# Nanobody variants against a bacterial MIP18 family-like domain-containing protein

The nanobody covers a patch of loops and adjoining helical residues on its target, a bacterial MIP18 family-like domain-containing protein. This surface mixes tryptophans, prolines and aliphatic side chains with polar groups and exposed backbone.

Target sequence: MTENLNNQNQQSNNLDAETLKEQLKQIVDPEININIVDLGLVYKVENKDGDILIDMTLTSPVCPFGEVVKSETIRILKELPGVKEVHINIVWDPPWNPWEMASEEAKLQLGLL

Starting nanobody: EVQLVESGGGVVQPGGSLRLSCAASGFSISGAILYWYRQAAGIERELIASISRLGVTKYVDSVKGRFTISRDNSENTMYLQMNSLRAEDTGLYYCAALFFRRGRPPLTYWGQGTLVTVSS

Here is the predicted structure of the unmutated complex.
């Protein structure tokens, strides 16, 4: 008889990309006041055994808030169970285009509808 | 050629008022979210107010209730009415625009700044 509660404590350290992306909705672009997910700034989220890989962009290459957004992303995700490291790559290709990338709610708030 | 030109800065006593203007040329502000930033000496530029394309305004807590951002699309001009001014409101005030183009990435424009000094 070898089954016990300790054997059932196997961790799941692989939160799926959609769950991770949902957590990023807490992060608001300080110039636009809409979260970075609804704006379409998060291009890719992967979880490789607790190493989180994120490609994201900014609303402008001259945005002074890029470091704040990166540090908040790291802080929020590192508090999640099973997260080891968070690696953020700021990418400029494709350039951010809210007509194609923002949610319908974000487009409404931006006045694009 | 795109320009944003601020005006209306000056020296004022605590409790006084100023109205800043930001006149745009080379694009229509109707397509833009508009912003006021300020920068005190030796400090990073801070966003203080915004007004969306639909007229929705937002303010940082330190100016809320004292400052009012507005836009007049027919005059292609944005305003900042500053009341109950305090010494800590001293700084260089910039306007900025995030200009939306149909189907294309937006563009960011900045003004040169206008100086506001609040001193007794």
């Amino acid at each position: 008889m070898t089954e016990n509660l300790n054997n059932q404590n196997q961790q799941s350290n692989n939160l799926d990309a959609e769950t991770l992306k949902e957590q990023l909705k807490q992060i608001v672009d300080p110039e636009i006041n809409i979260n970075i997910v609804d704006l379409g700034l998060v291009y890719k989220v992967e979880n490789k055994d607790g190493d989180i890989l994120i490609d994201m962009t900014l609303t402008s290459p001259v945005c002074p808030f890029g470091e704040v957004v990166k540090s908040e992303t790291i802080r929020i995700l590192k508090e999640l169970p099973g997260v080891k490291e968070v690696h953020i790559n700021i990418v400029w290709d494709p350039p951010w285009n809210p007509w194609e990338m923002a949610s319908e709610e974000a487009k409404l708030q931006l006045g694009l509808l | 050629e795109v320009q944003l030109v601020e005006s209306g800065g000056g020296v004022v006593q605590p409790g006084g008022s100023l109205r800043l203007s930001c006149a745009a040329s080379g694009f229509s502000i109707s397509g833009a979210i508009l912003y006021w930033y300020r920068q005190a000496a030796g400090i990073e530029r801070e966003l203080i107010a915004s007004i969306s394309r639909l007229g929705v305004t937002k303010y940082v807590d330190s100016v809320k209730g004292r400052f009012t951002i507005s836009r007049d699309n027919s005059e292609n001009t944005m305003y900042l009415q500053m009341n109950s001014l305090r010494a800590e409101d001293t700084g260089l005030y910039y306007c900025a625009a995030l200009f939306f183009r149909r189907g294309r990435p937006p563009l960011t424009y900045w003004g040169q700044g206008t100086l506001v000094t609040v001193s007794s």

All structures and outcomes here are computed, and none is measured in an assay. Numbering is sequential along each chain and follows no antibody scheme. Each mutant is built on and compared with the working design, the best variant so far.

## The CDR3 face and its CDR1 and CDR2 neighbours

The predicted outcome of L98M for engagement of the target is a large loss. In CDR3, L98 rests against target I32, whereas the methionine mutant has no reliable placement. Both side chains are hydrophobic, so branched leucine may simply fit this version of the interface better than flexible methionine. L98 stays.

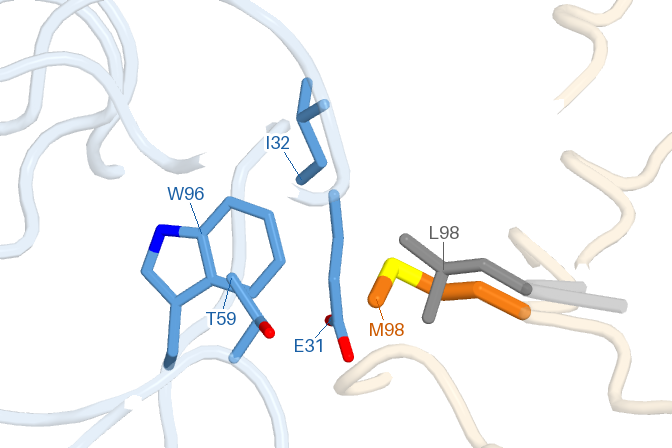
L98M near target E31, I32, T59 and W96, with the old side chain gray, the new one orange and target residues blue. Only one of the repeated predictions is pictured each time, with dashes for its possible hydrogen bonds; the text counts only contacts that most of the models share.

With F100V, the modelled hold of the binder on the target loosens sharply. F100 in CDR3 lies against target P98, L110 and L112, and with valine the binding arrangement becomes uncertain. Valine is probably too short to span this hydrophobic cluster, and the swap is dropped.

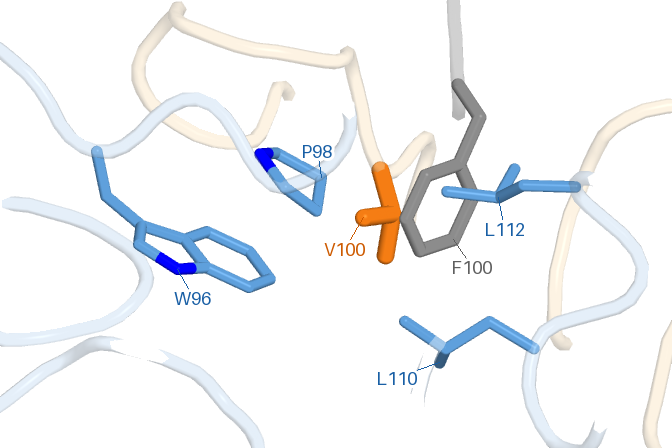
F100V laid onto the earlier design's pose, with target W96, P98, L110 and L112.

With G103Y, the binder is predicted to rank alongside the working design. This CDR3 position keeps its backbone hydrogen bond to target N97, which needs no particular side chain. The new ring also meets target W99, without evident benefit, so glycine stays.

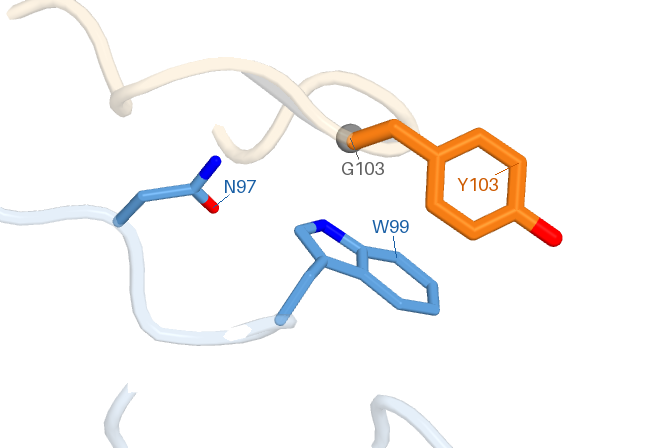
G103Y beside target N97 and W99.

The short version for Y35M/R104P: much worse predicted binding. Y35 in CDR1 leans on target E31, while R104 in CDR3 only grazes target N97 and W99. The mutant cannot be placed reliably and is set aside. Either the lost ring or the constrained backbone could be responsible.

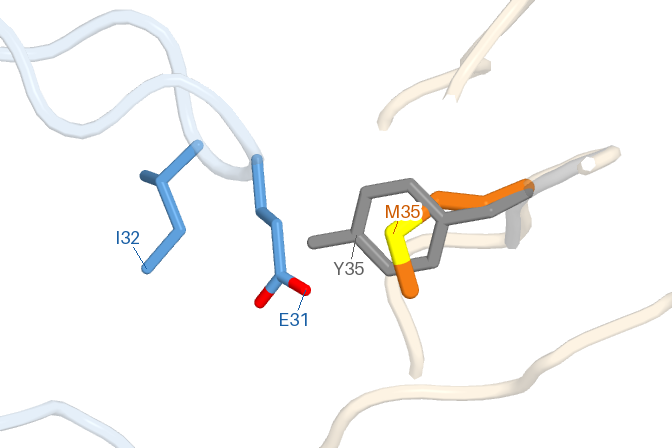
Y35M laid onto the earlier design's pose, with target E31 and I32.

The computed outcome of R53K for target engagement is essentially no change. At this CDR2 position, both arginine and lysine hydrogen-bond to the backbone of target G111, suggesting that either long donor can serve. The working design keeps R53.

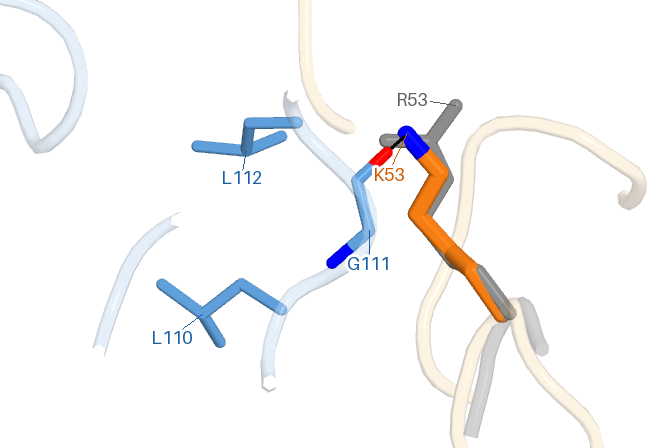
R53K near target L110, G111 and L112.

## CDR3 along the target's tryptophans and prolines

With F100W/R102Y, the binder's predicted hold becomes far weaker. Beforehand, F100 covers target P98, L110 and L112, and R102 brushes target W99; afterwards, no dependable complex emerges. Tryptophan may be too bulky for the phenylalanine site, but its effect cannot be separated from the tyrosine's. Neither swap is kept.

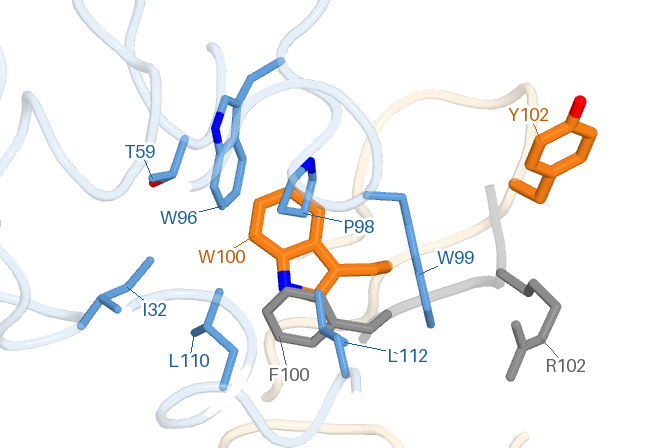
F100W/R102Y laid onto the earlier design's pose, with target residues including P98, W99, L110 and L112.

With P106Y, the binder is expected to rank far below the working design. P106 nestles against target W96 and P98, while the mutant's position is unresolved. Proline both restrains a loop and packs well on aromatic rings, and tyrosine plausibly disrupts that compact fit. P106 stays.

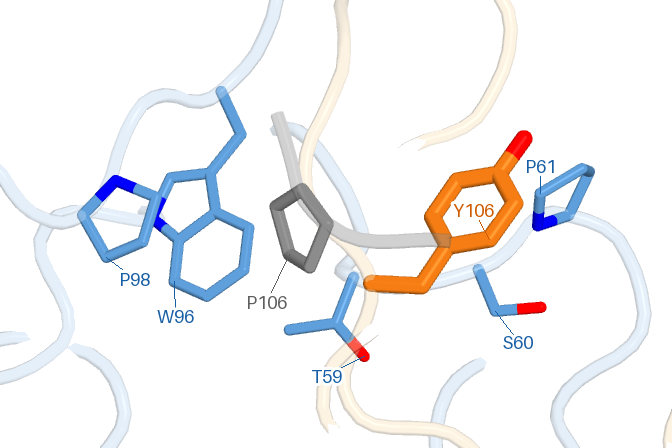
P106Y among target T59, S60, P61, W96 and P98.

The short version for R102E: better predicted binding. Arginine hardly reaches target W99, whereas glutamate settles against it. The shorter chain may lay its methylene groups on the indole more easily, and it may also ease repulsion in an arginine-rich CDR3. R102E enters the working design.

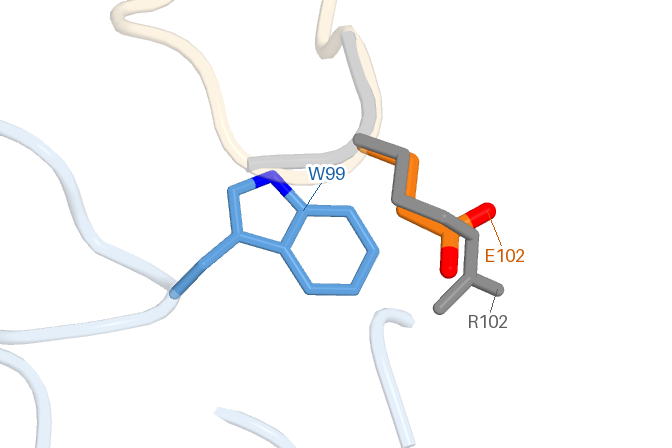
R102E beside target W99.

The predicted outcome of E102L for engagement is a large loss. The glutamate's contact with target W99 gives way to an uncertain complex. Leucine would seem a natural partner for tryptophan, so hydrophobicity alone is apparently not what this position needs. E102 stays.

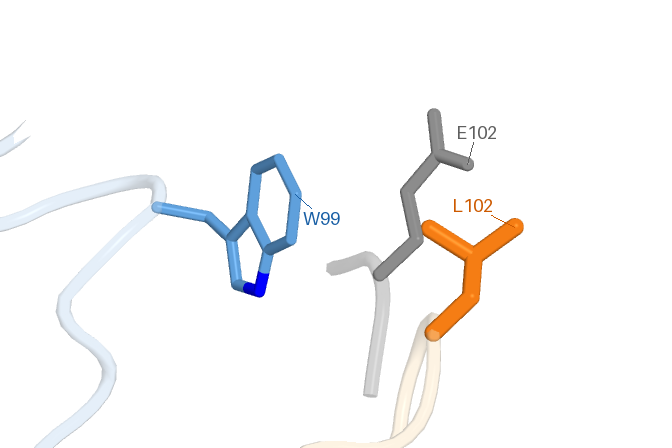
E102L laid onto the earlier design's pose, with target W99.

With P105M/P106W, the modelled hold loosens greatly. P105 sits against target P95 and N97, and P106 against target W96 and P98; the mutant finds no convincing placement. Replacing both prolines adds bulk and backbone freedom, which probably spoils the fit, though neither swap can be blamed individually. Both prolines remain.

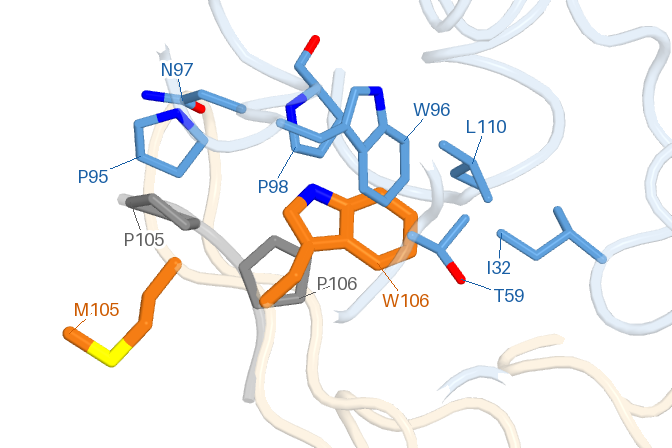
P105M/P106W laid onto the earlier design's pose, with target residues including P95, W96, N97 and P98.

With L98M, now in the presence of E102, the binder is predicted to rank far below the working design. Leucine again touches target I32, and the methionine mutant again lacks a trustworthy arrangement. The glutamate does not make this swap tolerable, and it is not carried forward.

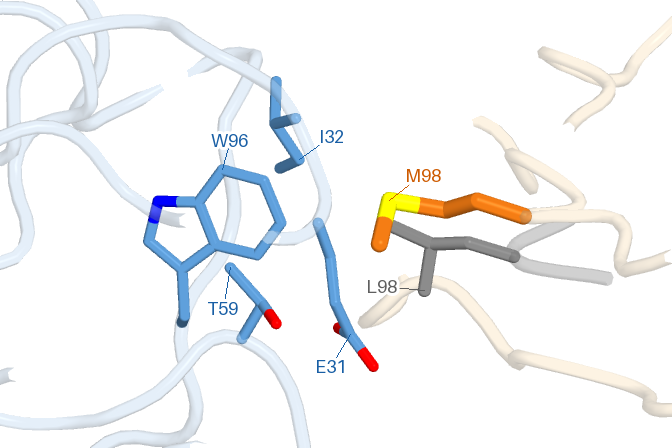
L98M near target E31, I32, T59 and W96.

The short version for R101P: stronger expected binding. R101 only skims target W99, while P101 makes a backbone hydrogen bond to it. Proline has no amide hydrogen, so its carbonyl must be the acceptor, perhaps held in position by the ring. Elsewhere, binder Y37 loses contact with target F65, and binder T108 loses its hydrogen bond to target S60 and its packing against target V62. Despite those losses, R101P joins R102E in the working design.

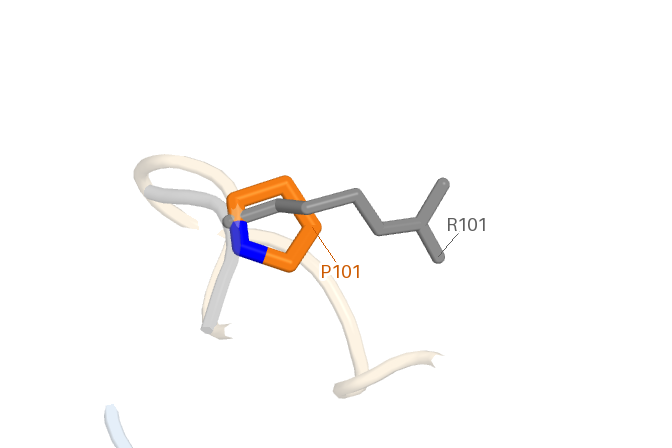
R101P, with no target residue close enough to be drawn.

The computed outcome of R104S for engagement is no appreciable change. Arginine makes only glancing contact with target N97 and W99, and serine forms a backbone hydrogen bond to that tryptophan. The long, charged side chain seems dispensable, but with nothing gained, R104 stays.

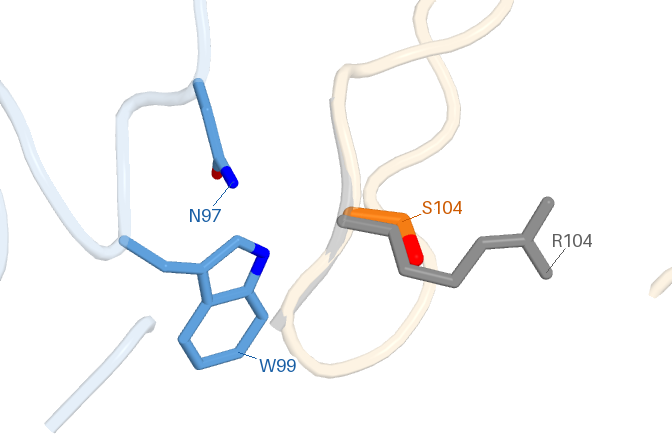
R104S beside target N97 and W99.

## The CDR2 edge and the length of CDR3

With K58Y, the binder's predicted hold loosens sharply. Lysine at this CDR2 position lies against target N33, and so does tyrosine, so the contacts do not explain the loss. The working design keeps K58.

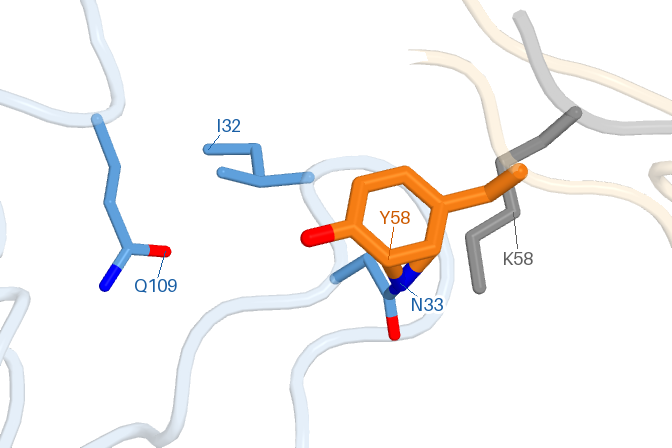
K58Y near target I32, N33 and Q109.

With P101G/E102D, the binder is expected to rank far below the working design. G101 retains the backbone hydrogen bond to target W99, but D102 loses glutamate's packing on that residue and finds no lasting partner. Aspartate may be too short, glycine may leave the loop too mobile, or both. The pair is dropped.

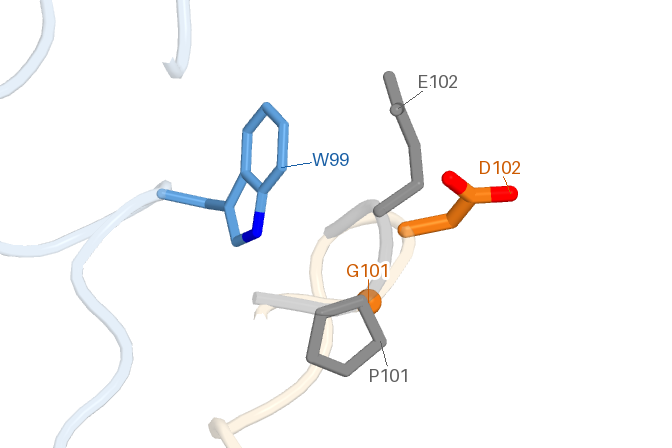
P101G/E102D beside target W99.

The short version for R104P alone: far worse predicted binding. Arginine's contact with target N97 and W99 is marginal, yet with proline the complex becomes doubtful. Since serine is tolerated, the likely problem is proline's restricted backbone or missing amide hydrogen. This swap could also account for the Y35M/R104P result, leaving the effect of Y35M unknown. R104 stays.

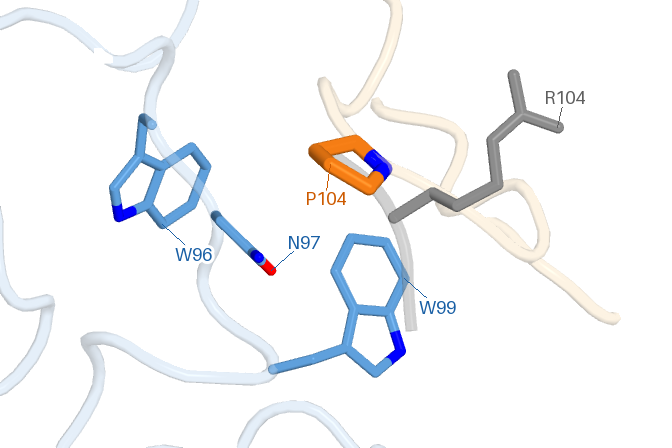
R104P near target W96, N97 and W99.

The modelled outcome of I33V/P106V for engagement is a large loss. I33 in CDR1 lightly touches target I32 and L110, while P106 fits against target W96 and P98. The mutant has no reliable placement and is discarded. This agrees with the other replacements of P106, although trimming I33 may contribute.

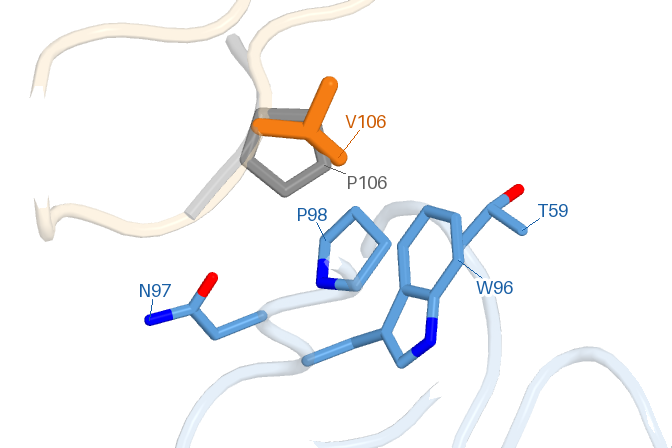
P106V among target T59, W96, N97 and P98.

With P105E, the computed hold becomes much looser. Proline contacts target P95 and N97, whereas glutamate keeps only the first. Lost packing and a less rigid CDR3 may both matter, and P105 is retained.

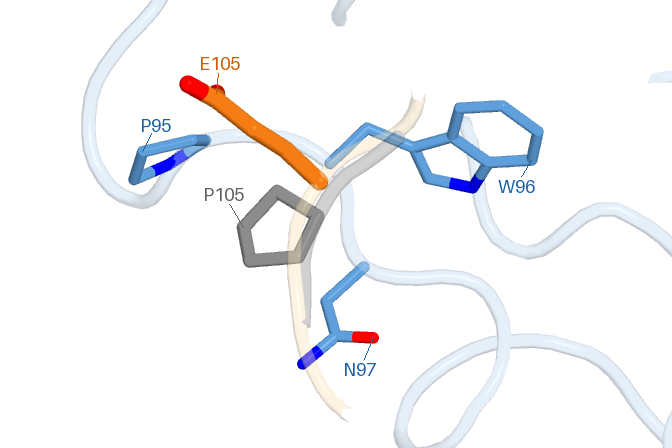
P105E beside target P95, W96 and N97.

With L98M/T108H, the binder is predicted to rank above the working design. M98 rests on target I32, as leucine does. Further along CDR3, T108 scarcely reaches target S60, while H108 packs against it and hydrogen-bonds to the backbone of target T59. These contacts make histidine a plausible source of the gain, but it is never tested alone, and both single L98M mutants lack P101. The credit therefore goes to the pair, and both swaps are kept.

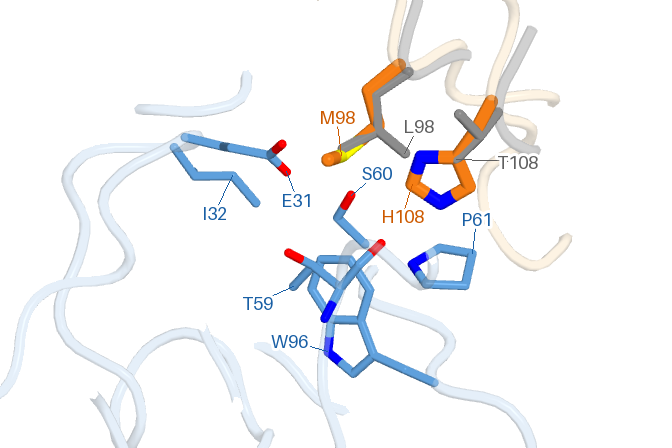
L98M/T108H among target E31, I32, T59, S60, P61 and W96.

## The whole interface

The best design overall carries L98M/R101P/R102E/T108H. It is predicted to bind far better than the starting nanobody, and its interface is modelled with confidence.

Final nanobody: EVQLVESGGGVVQPGGSLRLSCAASGFSISGAILYWYRQAAGIERELIASISRLGVTKYVDSVKGRFTISRDNSENTMYLQMNSLRAEDTGLYYCAAMFFPEGRPPLHYWGQGTLVTVSS

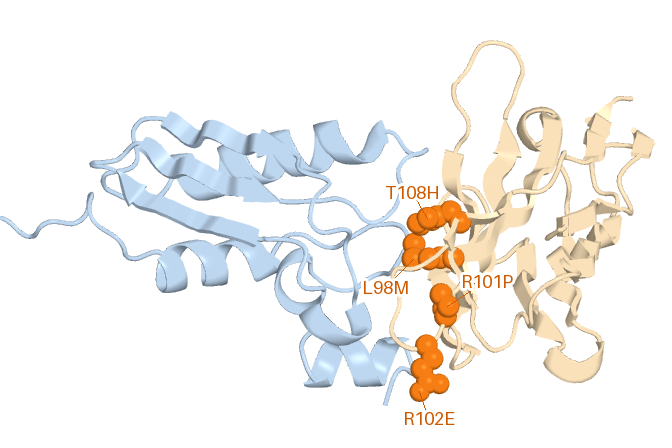
The final complex, with the target pale blue, the binder pale orange and side chains that differ from the start as orange spheres.

The predictions favor a proline-rich CDR3 laid along target P95 to W99. Binder P105 and P106 supply compact packing, E102 lies against target W99, and the backbone of binder P101, G103 and R104 hydrogen-bonds to target N97 or W99. Phenylalanine at binder position 100 suits the cluster of target P98, L110 and L112. Position 98 offers a hydrophobic side chain to target I32, with methionine favored only in the design that also has P101 and H108, the latter reaching target T59 and S60.

Outside CDR3, binder Y35, Y37 and L47 surround target E31, though their individual importance is untested. The predictions accept arginine or lysine at position 53 as a donor to target G111, and prefer lysine to tyrosine at 58. They tolerate G103Y and R104S without rewarding them. They argue against valine at 100, leucine at 102, proline at 104, the pairs F100W/R102Y and P101G/E102D, and giving up the prolines at 105 and 106.